Fitting a nanobody to a RelE family toxin

A glutamine sits partway along a helix of the target, a type II toxin-antitoxin system RelE family toxin from Paenibacillus. Around it lie a mix of hydrophobic and charged side chains, and this is the surface a nanobody is modelled against. All structures and changes in binding described here are computed predictions, not measurements.

Target sequence: MFTIEFVSKRVEKEMNGFRKEEIITIQNVLEILTNNPRPLHLDYGSVNRCSEVKRIKAKRIRMFYTIDDKKGIIYIGKIDNRDSHCYGKNIRTWFTAS

Starting nanobody: QVQLQESGGGLVQAGGSLRLSCAASERIFRLHAMGWFRQAPGREREFLAQILTIIGYPYYAESVKDRTTISRDNAKNTVYLEMNNLNADDTGIYFCAATNLALSDNEEEYKYWGQGTQVTVSS

The two are predicted to dock like this:
Amino acid sequence: MFTIEFVSKRVEKEMNGFRKEEIITIQNVLEILTNNPRPLHLDYGSVNRCSEVKRIKAKRIRMFYTIDDKKGIIYIGKIDNRDSHCYGKNIRTWFTAS
Amino acid sequence: QVQLQESGGGLVQAGGSLRLSCAASERIFRLHAMGWFRQAPGREREFLAQILTIIGYPYYAESVKDRTTISRDNAKNTVYLEMNNLNADDTGIYFCAATNLALSDNEEEYKYWGQGTQVTVSS
Repeated sequence: MFTIEFVSKRVEKEMNGFRKEEIITIQNVLEILTNNPRPLHLDYGSVNRCSEVKRIKAKRIRMFYTIDDKKGIIYIGKIDNRDSHCYGKNIRTWFTAS
Repeated sequence: QVQLQESGGGLVQAGGSLRLSCAASERIFRLHAMGWFRQAPGREREFLAQILTIIGYPYYAESVKDRTTISRDNAKNTVYLEMNNLNADDTGIYFCAATNLALSDNEEEYKYWGQGTQVTVSS
């Protein structure tokens, strides 16, 4: 069983902009992650050139996170809807202190 | 034996505010959706608010959303309800409840319930 942590309050506050349908999708994915941080039955993979960062696509939602297996913690670095752009080298900066 | 425990009830003057707390066991808090209901004498239990505790997302009944705030403290496995501008119609027993269903206002979908705390609004 894994605990979910957001890397900063910024990620939590940005949820206020999502539609209710998207909030439900985010909740459902996060619940799956608490039991299985590598859910092969979902649209799941590692980020290219940043393999410690995992990505899940669910409907319009993209979620980016890292896994600390030793502590049993999942760190959510970004949650975004699908009108997003290329993430490139900015991905690592999501997981550094704000 | 109590898996959900409400506190903070009591006598409040009309126009005042209430602030309730609900402490949950870790297992119940990990259902990730916590709600508040109330029951006035002789009436059916009514939904007030839910919070999705992982993301901190609040969901309110339309009738109370302008004067109600739900919040949580994940470190304490606790959720809170604050309601302002109380009147006599707010008198009742306030219940904390837990579910795994996001954005649910249907009491039948809540799996665990506290014993309730009495709130009485005096004139």

Numbering is sequential along each chain, with no antibody scheme. At the start, the binder's Leu52 (CDR2) and Ala102 (CDR3) flank that glutamine, the target's Gln27. Every swap is in the binder, and each design is compared with the parent sequence, the best so far.

What happens with Arg30Leu and His32Glu in CDR1, plus Ile55Trp and Tyr59Leu in CDR2?

Result: The design ranks much lower, and no reliable pose emerges. In the parent, Arg30 rests on the target's Met1 and Ile55 on its Phe6, while His32 and Tyr59 only graze the surface. Tryptophan may be too bulky, or the new glutamate may repel the target's Glu31, but the effects cannot be separated.

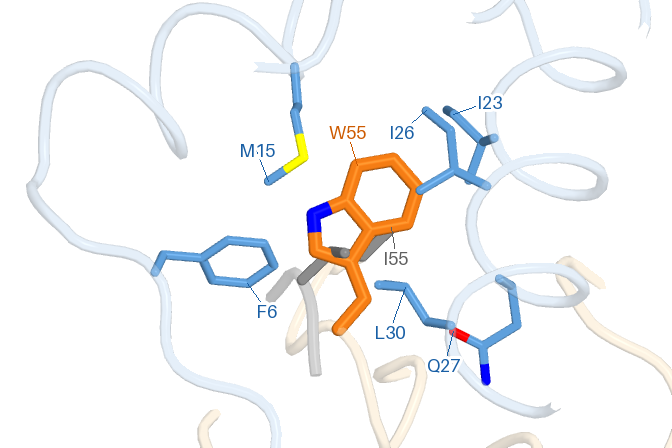
Ile55Trp near the target's Phe6, Met15 and Leu30, with the old side chain gray, the new one orange and target residues blue. Only one of the repeated predictions is pictured each time, with dashes for its possible hydrogen bonds; the description keeps to bonds found in a majority of the models.

How does Ile54Tyr fare alongside Ala102Val?

Result: The modelled interaction gets far weaker. Ile54 normally meets a hydrophobic patch formed by the target's Ile4, Phe6 and Leu30, and Ala102 touches its Gln27. Both replacements are larger, so crowding could explain why the binder cannot be placed with confidence.

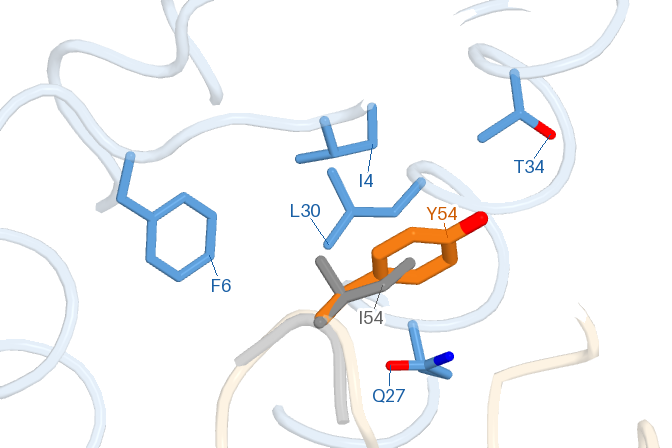
Ile54Tyr beside the target's Ile4, Phe6 and Leu30.

What about Arg30Ile with Leu103His?

Result: This pair ranks far below the parent and leaves the pose uncertain. Arg30 had contacted the target's Met1, and Leu103, in CDR3, its Lys20 and Ile24. Polar histidine may cover those carbon-rich side chains poorly, though either swap could be responsible.

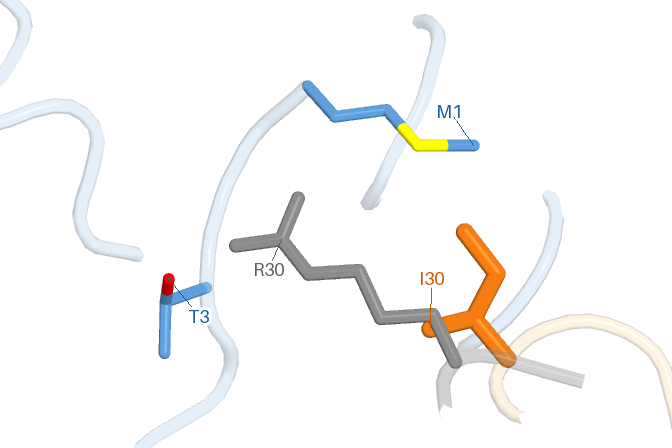
Arg30Ile near the target's Met1 and Thr3.

What does Ile54Trp do alone?

Result: The modelled interaction gets weaker. Tryptophan keeps contact with the target's Phe6 and Leu30 and reaches Gln27 and Glu31, but loses Ile4. The broad, flat ring apparently fits this patch less well than a compact branched chain, despite touching more of the helix.

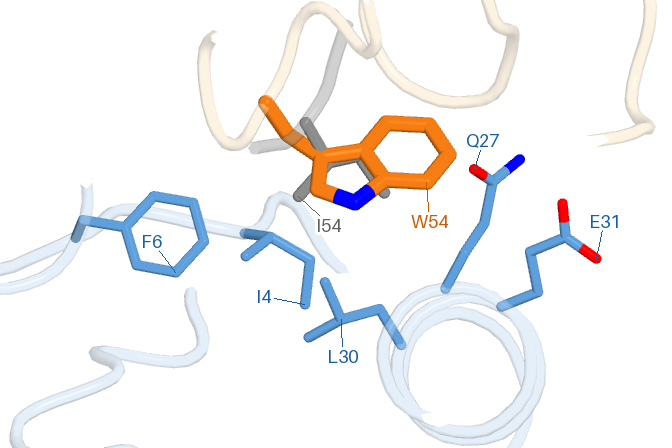
Ile54Trp with the target's Ile4, Phe6, Gln27, Leu30 and Glu31.

Where does a design with Ile54Tyr, Ile55Arg, Tyr57Ser and Ala102Phe land?

Result: It ranks much lower, with no dependable binding geometry. The swaps alter the CDR2 residues that cover the target's Ile4, Phe6, Ile23 and Leu30, and add a ring beside its Gln27. Charge or extra bulk in that hydrophobic area is a plausible cause.

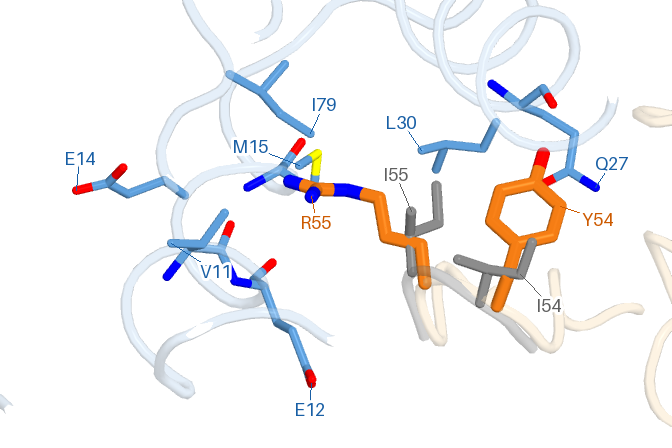
Ile55Arg and Ile54Tyr, laid onto the earlier design's pose, near the target's Met15, Gln27, Leu30 and Ile79.

What follows from Tyr59Asn and Leu103Gly?

Result: The modelled interaction weakens sharply, and the pose is unresolved. Tyr59 only brushed the target's Lys20, whereas Leu103 lay against both Lys20 and Ile24. Glycine has no side chain to offer and makes a loop more flexible, so it is the likelier, though unproven, cause.

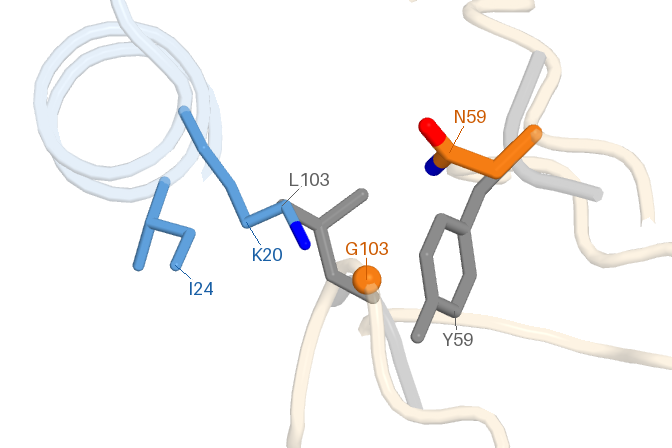
Leu103Gly and Tyr59Asn near the target's Lys20 and Ile24.

How do Leu31Ser and Tyr57Gly compare with the parent?

Result: Together they rank far lower and give no trustworthy pose. The binder's Leu31, in CDR1, had little contact with the target, but Tyr57 covered the target's Ile23. Removing that ring may expose hydrophobic surface, while Leu31 could matter for the shape of its own loop.

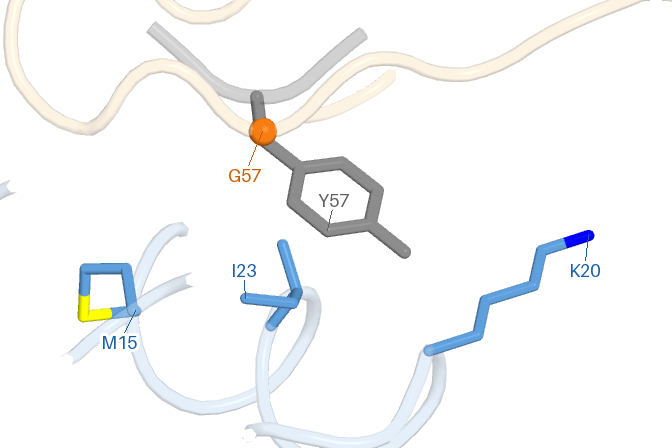
Tyr57Gly near the target's Met15, Lys20 and Ile23.

What if Leu52Tyr accompanies Tyr57His?

Result: The modelled interaction is much weaker, and the binder finds no convincing placement. Tyrosine needs more room than Leu52 took against the target's Gln27, and histidine offers a smaller, more polar ring to its Ile23. Either could disturb the seating of CDR2.

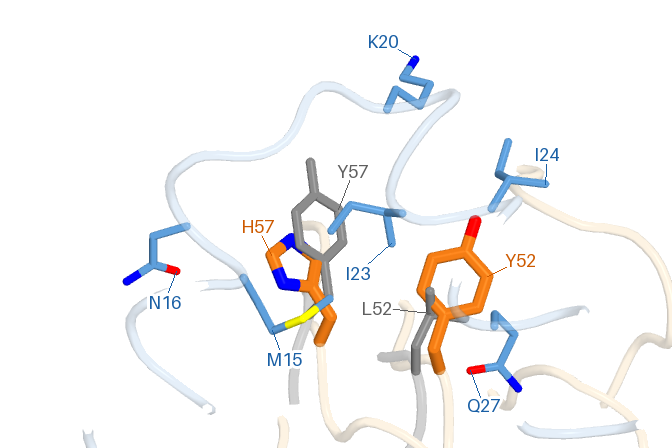
Leu52Tyr and Tyr57His near the target's Lys20, Ile23, Ile24 and Gln27.

What is the effect of Ile55Lys by itself?

Result: The design ranks much lower, and its pose can no longer be trusted. This swap alone is enough to do it. Ile55 sat against the target's Phe6, and lysine probably brings a charge into hydrophobic surroundings, where shedding its water is costly.

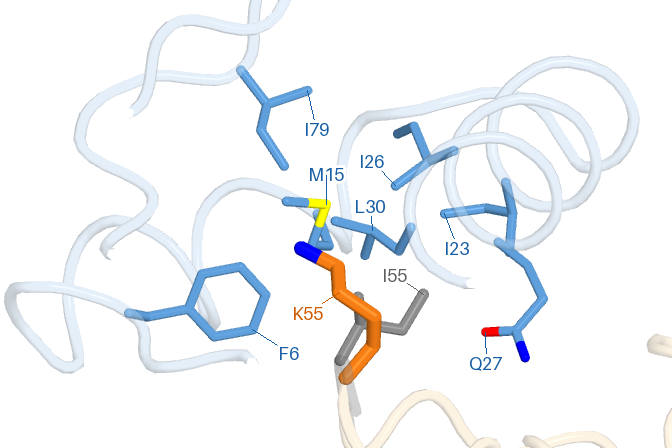
Ile55Lys, laid onto the earlier design's pose, among the target's Phe6, Met15, Ile26 and Leu30.

And what of Ala102Lys by itself?

Result: The modelled interaction gets stronger. Alanine touched only the target's Gln27. Lysine lies along Ile24, Gln27 and Asn28, forms a hydrogen bond with Asn28 and makes a salt bridge with Glu31. Its carbon chain and charged tip thus both find partners, which likely explains the gain. The binder's Ile54 also picks up the target's Gln27 and Glu31. Ala102Lys enters the parent sequence.

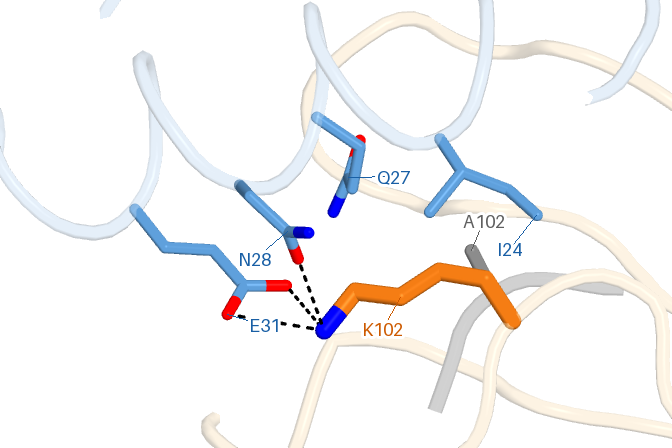
Ala102Lys with the target's Ile24, Gln27, Asn28 and Glu31.

How does the new parent respond to Ile54Asn?

Result: The design ranks far lower, without a credible pose. Ile54 had been nestled against the target's Ile4, Gln27, Leu30 and Glu31. Asparagine is of broadly similar size but polar, which suggests that this spot needs hydrophobic character as well as a good fit.

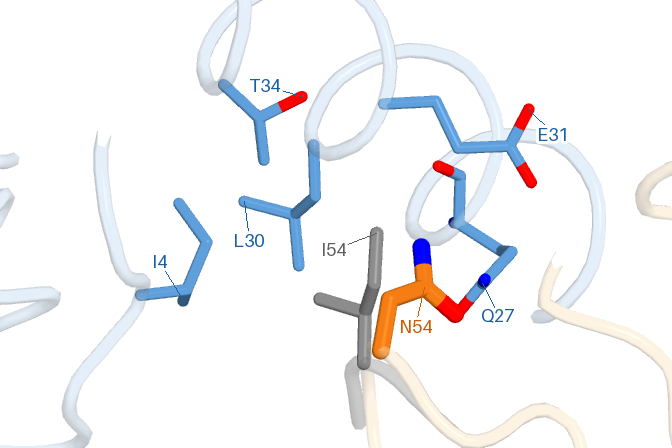
Ile54Asn, laid onto the earlier design's pose, near the target's Ile4, Gln27, Leu30 and Glu31.

What comes of Arg30Gln, Thr53Asn, Ile55Val and Lys102Asn together?

Result: The modelled interaction gets far weaker, and the placement is unreliable. Asparagine cannot reproduce the salt bridge from Lys102 to the target's Glu31, and valine offers less surface to its Phe6 and Met15. The residues touching its Met1 and grazing its Gln27 also change, so blame is unresolved.

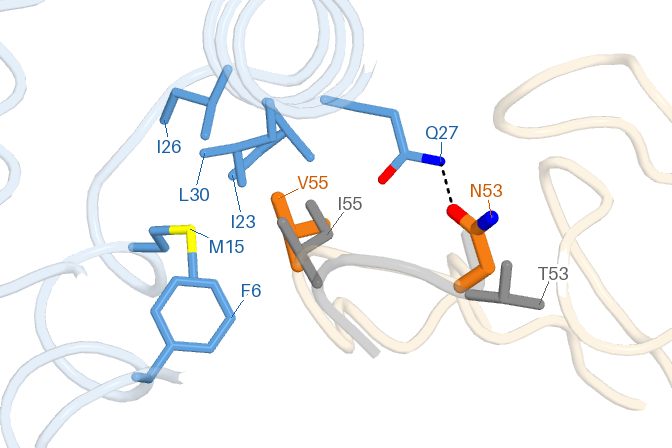
Ile55Val and Thr53Asn near the target's Phe6, Met15, Ile23 and Gln27.

What do Leu52Met, Tyr57Arg, Tyr59Arg and Leu103Lys produce?

Result: The design ranks well below the parent by a large margin, and no firm pose appears. Positive charges replace side chains that faced the target's Lys20, Ile23 and Ile24. Repulsion from Lys20 and lost hydrophobic cover may both contribute, and the effect of methionine beside its Gln27 is unknown.

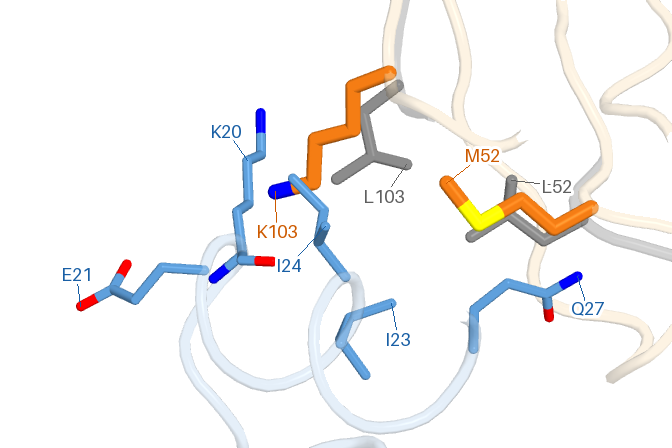
Leu103Lys and Leu52Met, laid onto the earlier design's pose, near the target's Lys20, Ile23, Ile24 and Gln27.

How does Lys102Pro do when paired with Leu103Met?

Result: The modelled interaction weakens. Proline touches only the target's Ile24, giving up Gln27, the hydrogen bond to Asn28 and the salt bridge to Glu31. Methionine keeps leucine's contacts with the target's Lys20 and Ile24 and adds Ile23. The lost polar bonds seem the better explanation, although neither swap is tested alone.

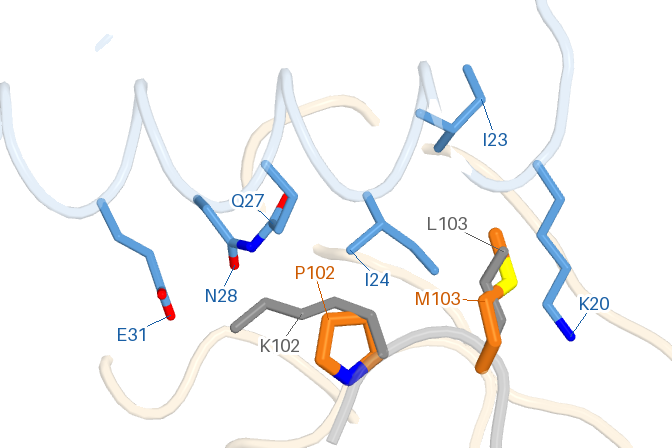
Lys102Pro and Leu103Met with the target's Lys20, Ile23, Ile24, Asn28 and Glu31.

What is the outcome of Ile54Ser with Ile55Arg?

Result: The design ranks much lower and has no settled pose. The two isoleucines had covered the target's Ile4, Phe6, Met15 and Leu30. A small polar residue and a charged one probably suit that surface poorly, as the single swaps to asparagine and lysine suggest.

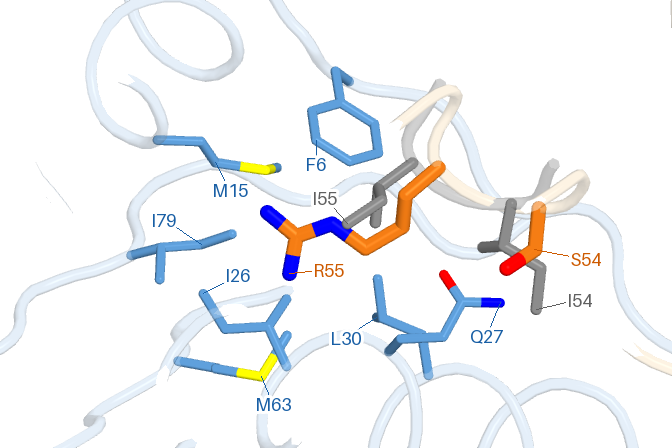
Ile55Arg and Ile54Ser, laid onto the earlier design's pose, near the target's Phe6, Met15, Gln27 and Leu30.

What happens with Phe29Val in CDR1 and Leu101Ile in CDR3?

Result: The design ranks higher. Neither original residue held a consistent contact with the target. Val29 now touches the target's Met1, while Ile101 still makes no lasting contact. A subtle reshaping of the loops may help, but the contacts do not show which swap matters. Both pass into the parent sequence.

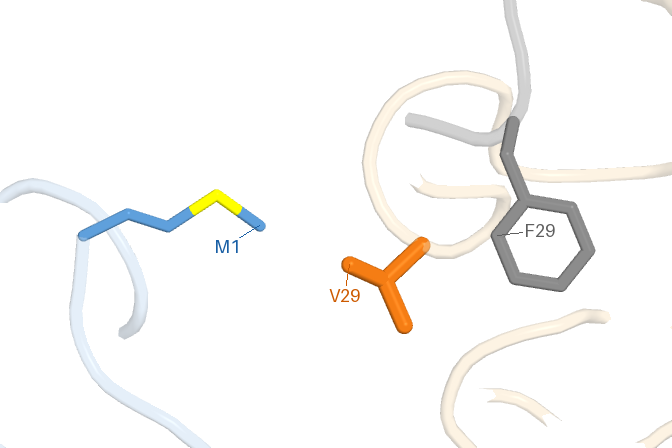
Phe29Val near the target's Met1, with the old binder laid onto the new pose.

How does the combination of Val29Thr, Leu52Ile, Ile54Leu and Ile55Val fare?

Result: The modelled interaction gets weaker. Thr29 loses the target's Met1, and Val55 loses its Phe6 while keeping Met15 and a backbone hydrogen bond with Gln27. Ile52 still meets the target's Gln27, and Leu54 adds Thr34 and a backbone hydrogen bond with Gln27. Elsewhere, the binder's His32 loses its own backbone bond with Gln27, and Lys102 slips off the target's Ile24. These conservative swaps appear to cost more than they add.

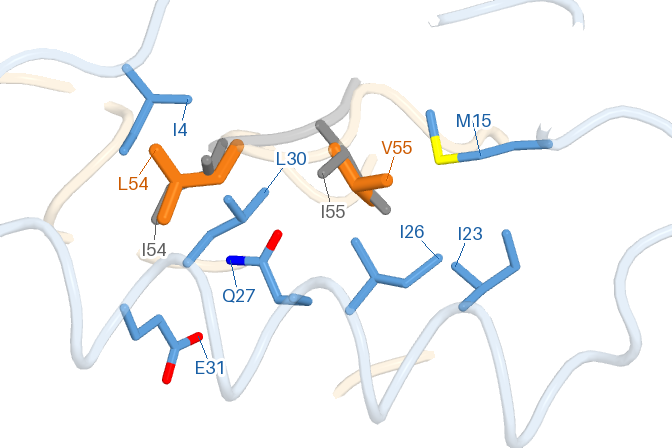
Ile54Leu and Ile55Val with the target's Ile4, Met15, Gln27, Leu30 and Glu31.

What about Val29Pro together with Ile55Gly?

Result: The design ranks far lower, and the pose is in doubt. Glycine removes the side chain that covered the target's Phe6 and Met15, and may loosen the backbone that bonded with its Gln27. Proline could also distort CDR1 where Val29 met the target's Met1.

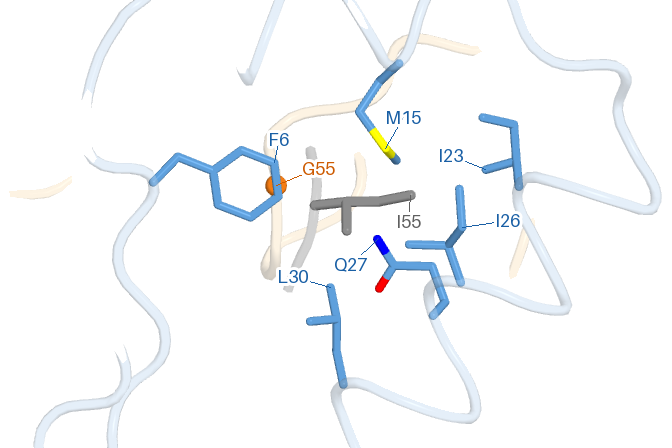
Ile55Gly near the target's Phe6, Met15, Ile26, Gln27 and Leu30.

What follows from His32Ser, Leu103Phe, Ser104Ala and Asn106Arg?

Result: The modelled interaction gets stronger. Ser32 keeps the backbone hydrogen bond with the target's Gln27 and forms a hydrogen bond with its Glu31, which histidine simply leaned on. Phe103 retains the target's Lys20 and Ile24 and extends to Ile23. Positions 104 and 106 make no consistent contact before or after, and the binder's Arg27 newly touches the target's Met1. The added bond and wider hydrophobic cover are plausible reasons, but no swap can be credited alone. All four are kept.

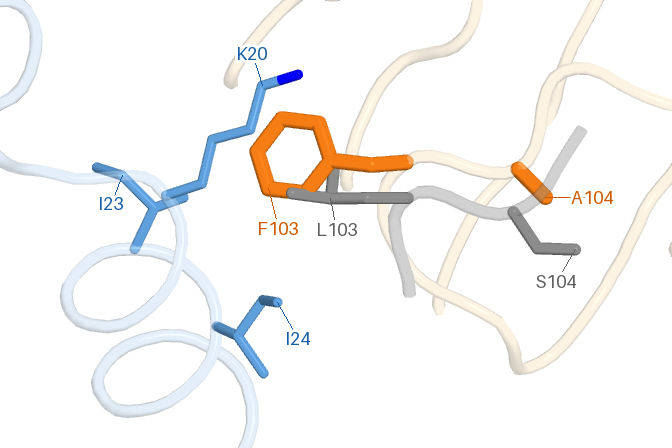
Leu103Phe and Ser104Ala near the target's Lys20, Ile23 and Ile24.

This design is the best overall. It carries Phe29Val, His32Ser, Leu101Ile, Ala102Lys, Leu103Phe, Ser104Ala and Asn106Arg, ranks far higher than the starting nanobody and has a confidently predicted interface.

Final sequence: QVQLQESGGGLVQAGGSLRLSCAASERIVRLSAMGWFRQAPGREREFLAQILTIIGYPYYAESVKDRTTISRDNAKNTVYLEMNNLNADDTGIYFCAATNIKFADREEEYKYWGQGTQVTVSS

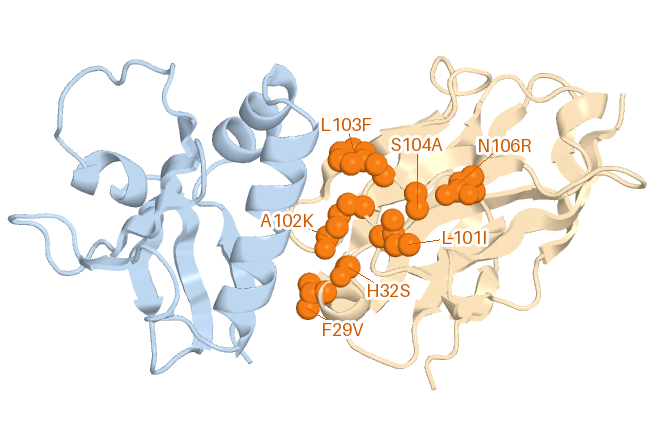
The whole final complex, with the target pale blue, the binder pale orange and side chains that differ from the start as orange spheres.

The predictions favor a binder that surrounds the target's Gln27 with hydrophobic packing and backbone hydrogen bonds. In CDR2, isoleucine is the preferred residue at both 54 and 55, covering the target's Ile4, Phe6, Met15 and Leu30. Leu52 against its Gln27 and Tyr57 against its Ile23 remain in the best design, although their replacements are tested only in combinations.

In CDR3, the clearest predicted gain is lysine at 102, long enough to lie along the target's helix and reach its Asn28 and Glu31. Position 103 appears to need a sizeable hydrophobic side chain, such as leucine or phenylalanine, over the target's Lys20 and Ile24. With less certainty, the predictions favor serine at 32 for bonding to the target's Glu31, and valine at 29 near its Met1, which the binder's Arg27 and Arg30 also touch.

The predictions argue against polar residues or large rings at 54, positive charge at 55 and giving up the lysine at 102. Designs that put glycine at 55, 57 or 103 also rank far lower, though always alongside another swap. Charge is favored where the target offers an opposite charge to meet it, and compact hydrophobic side chains where CDR2 meets its hydrophobic patch.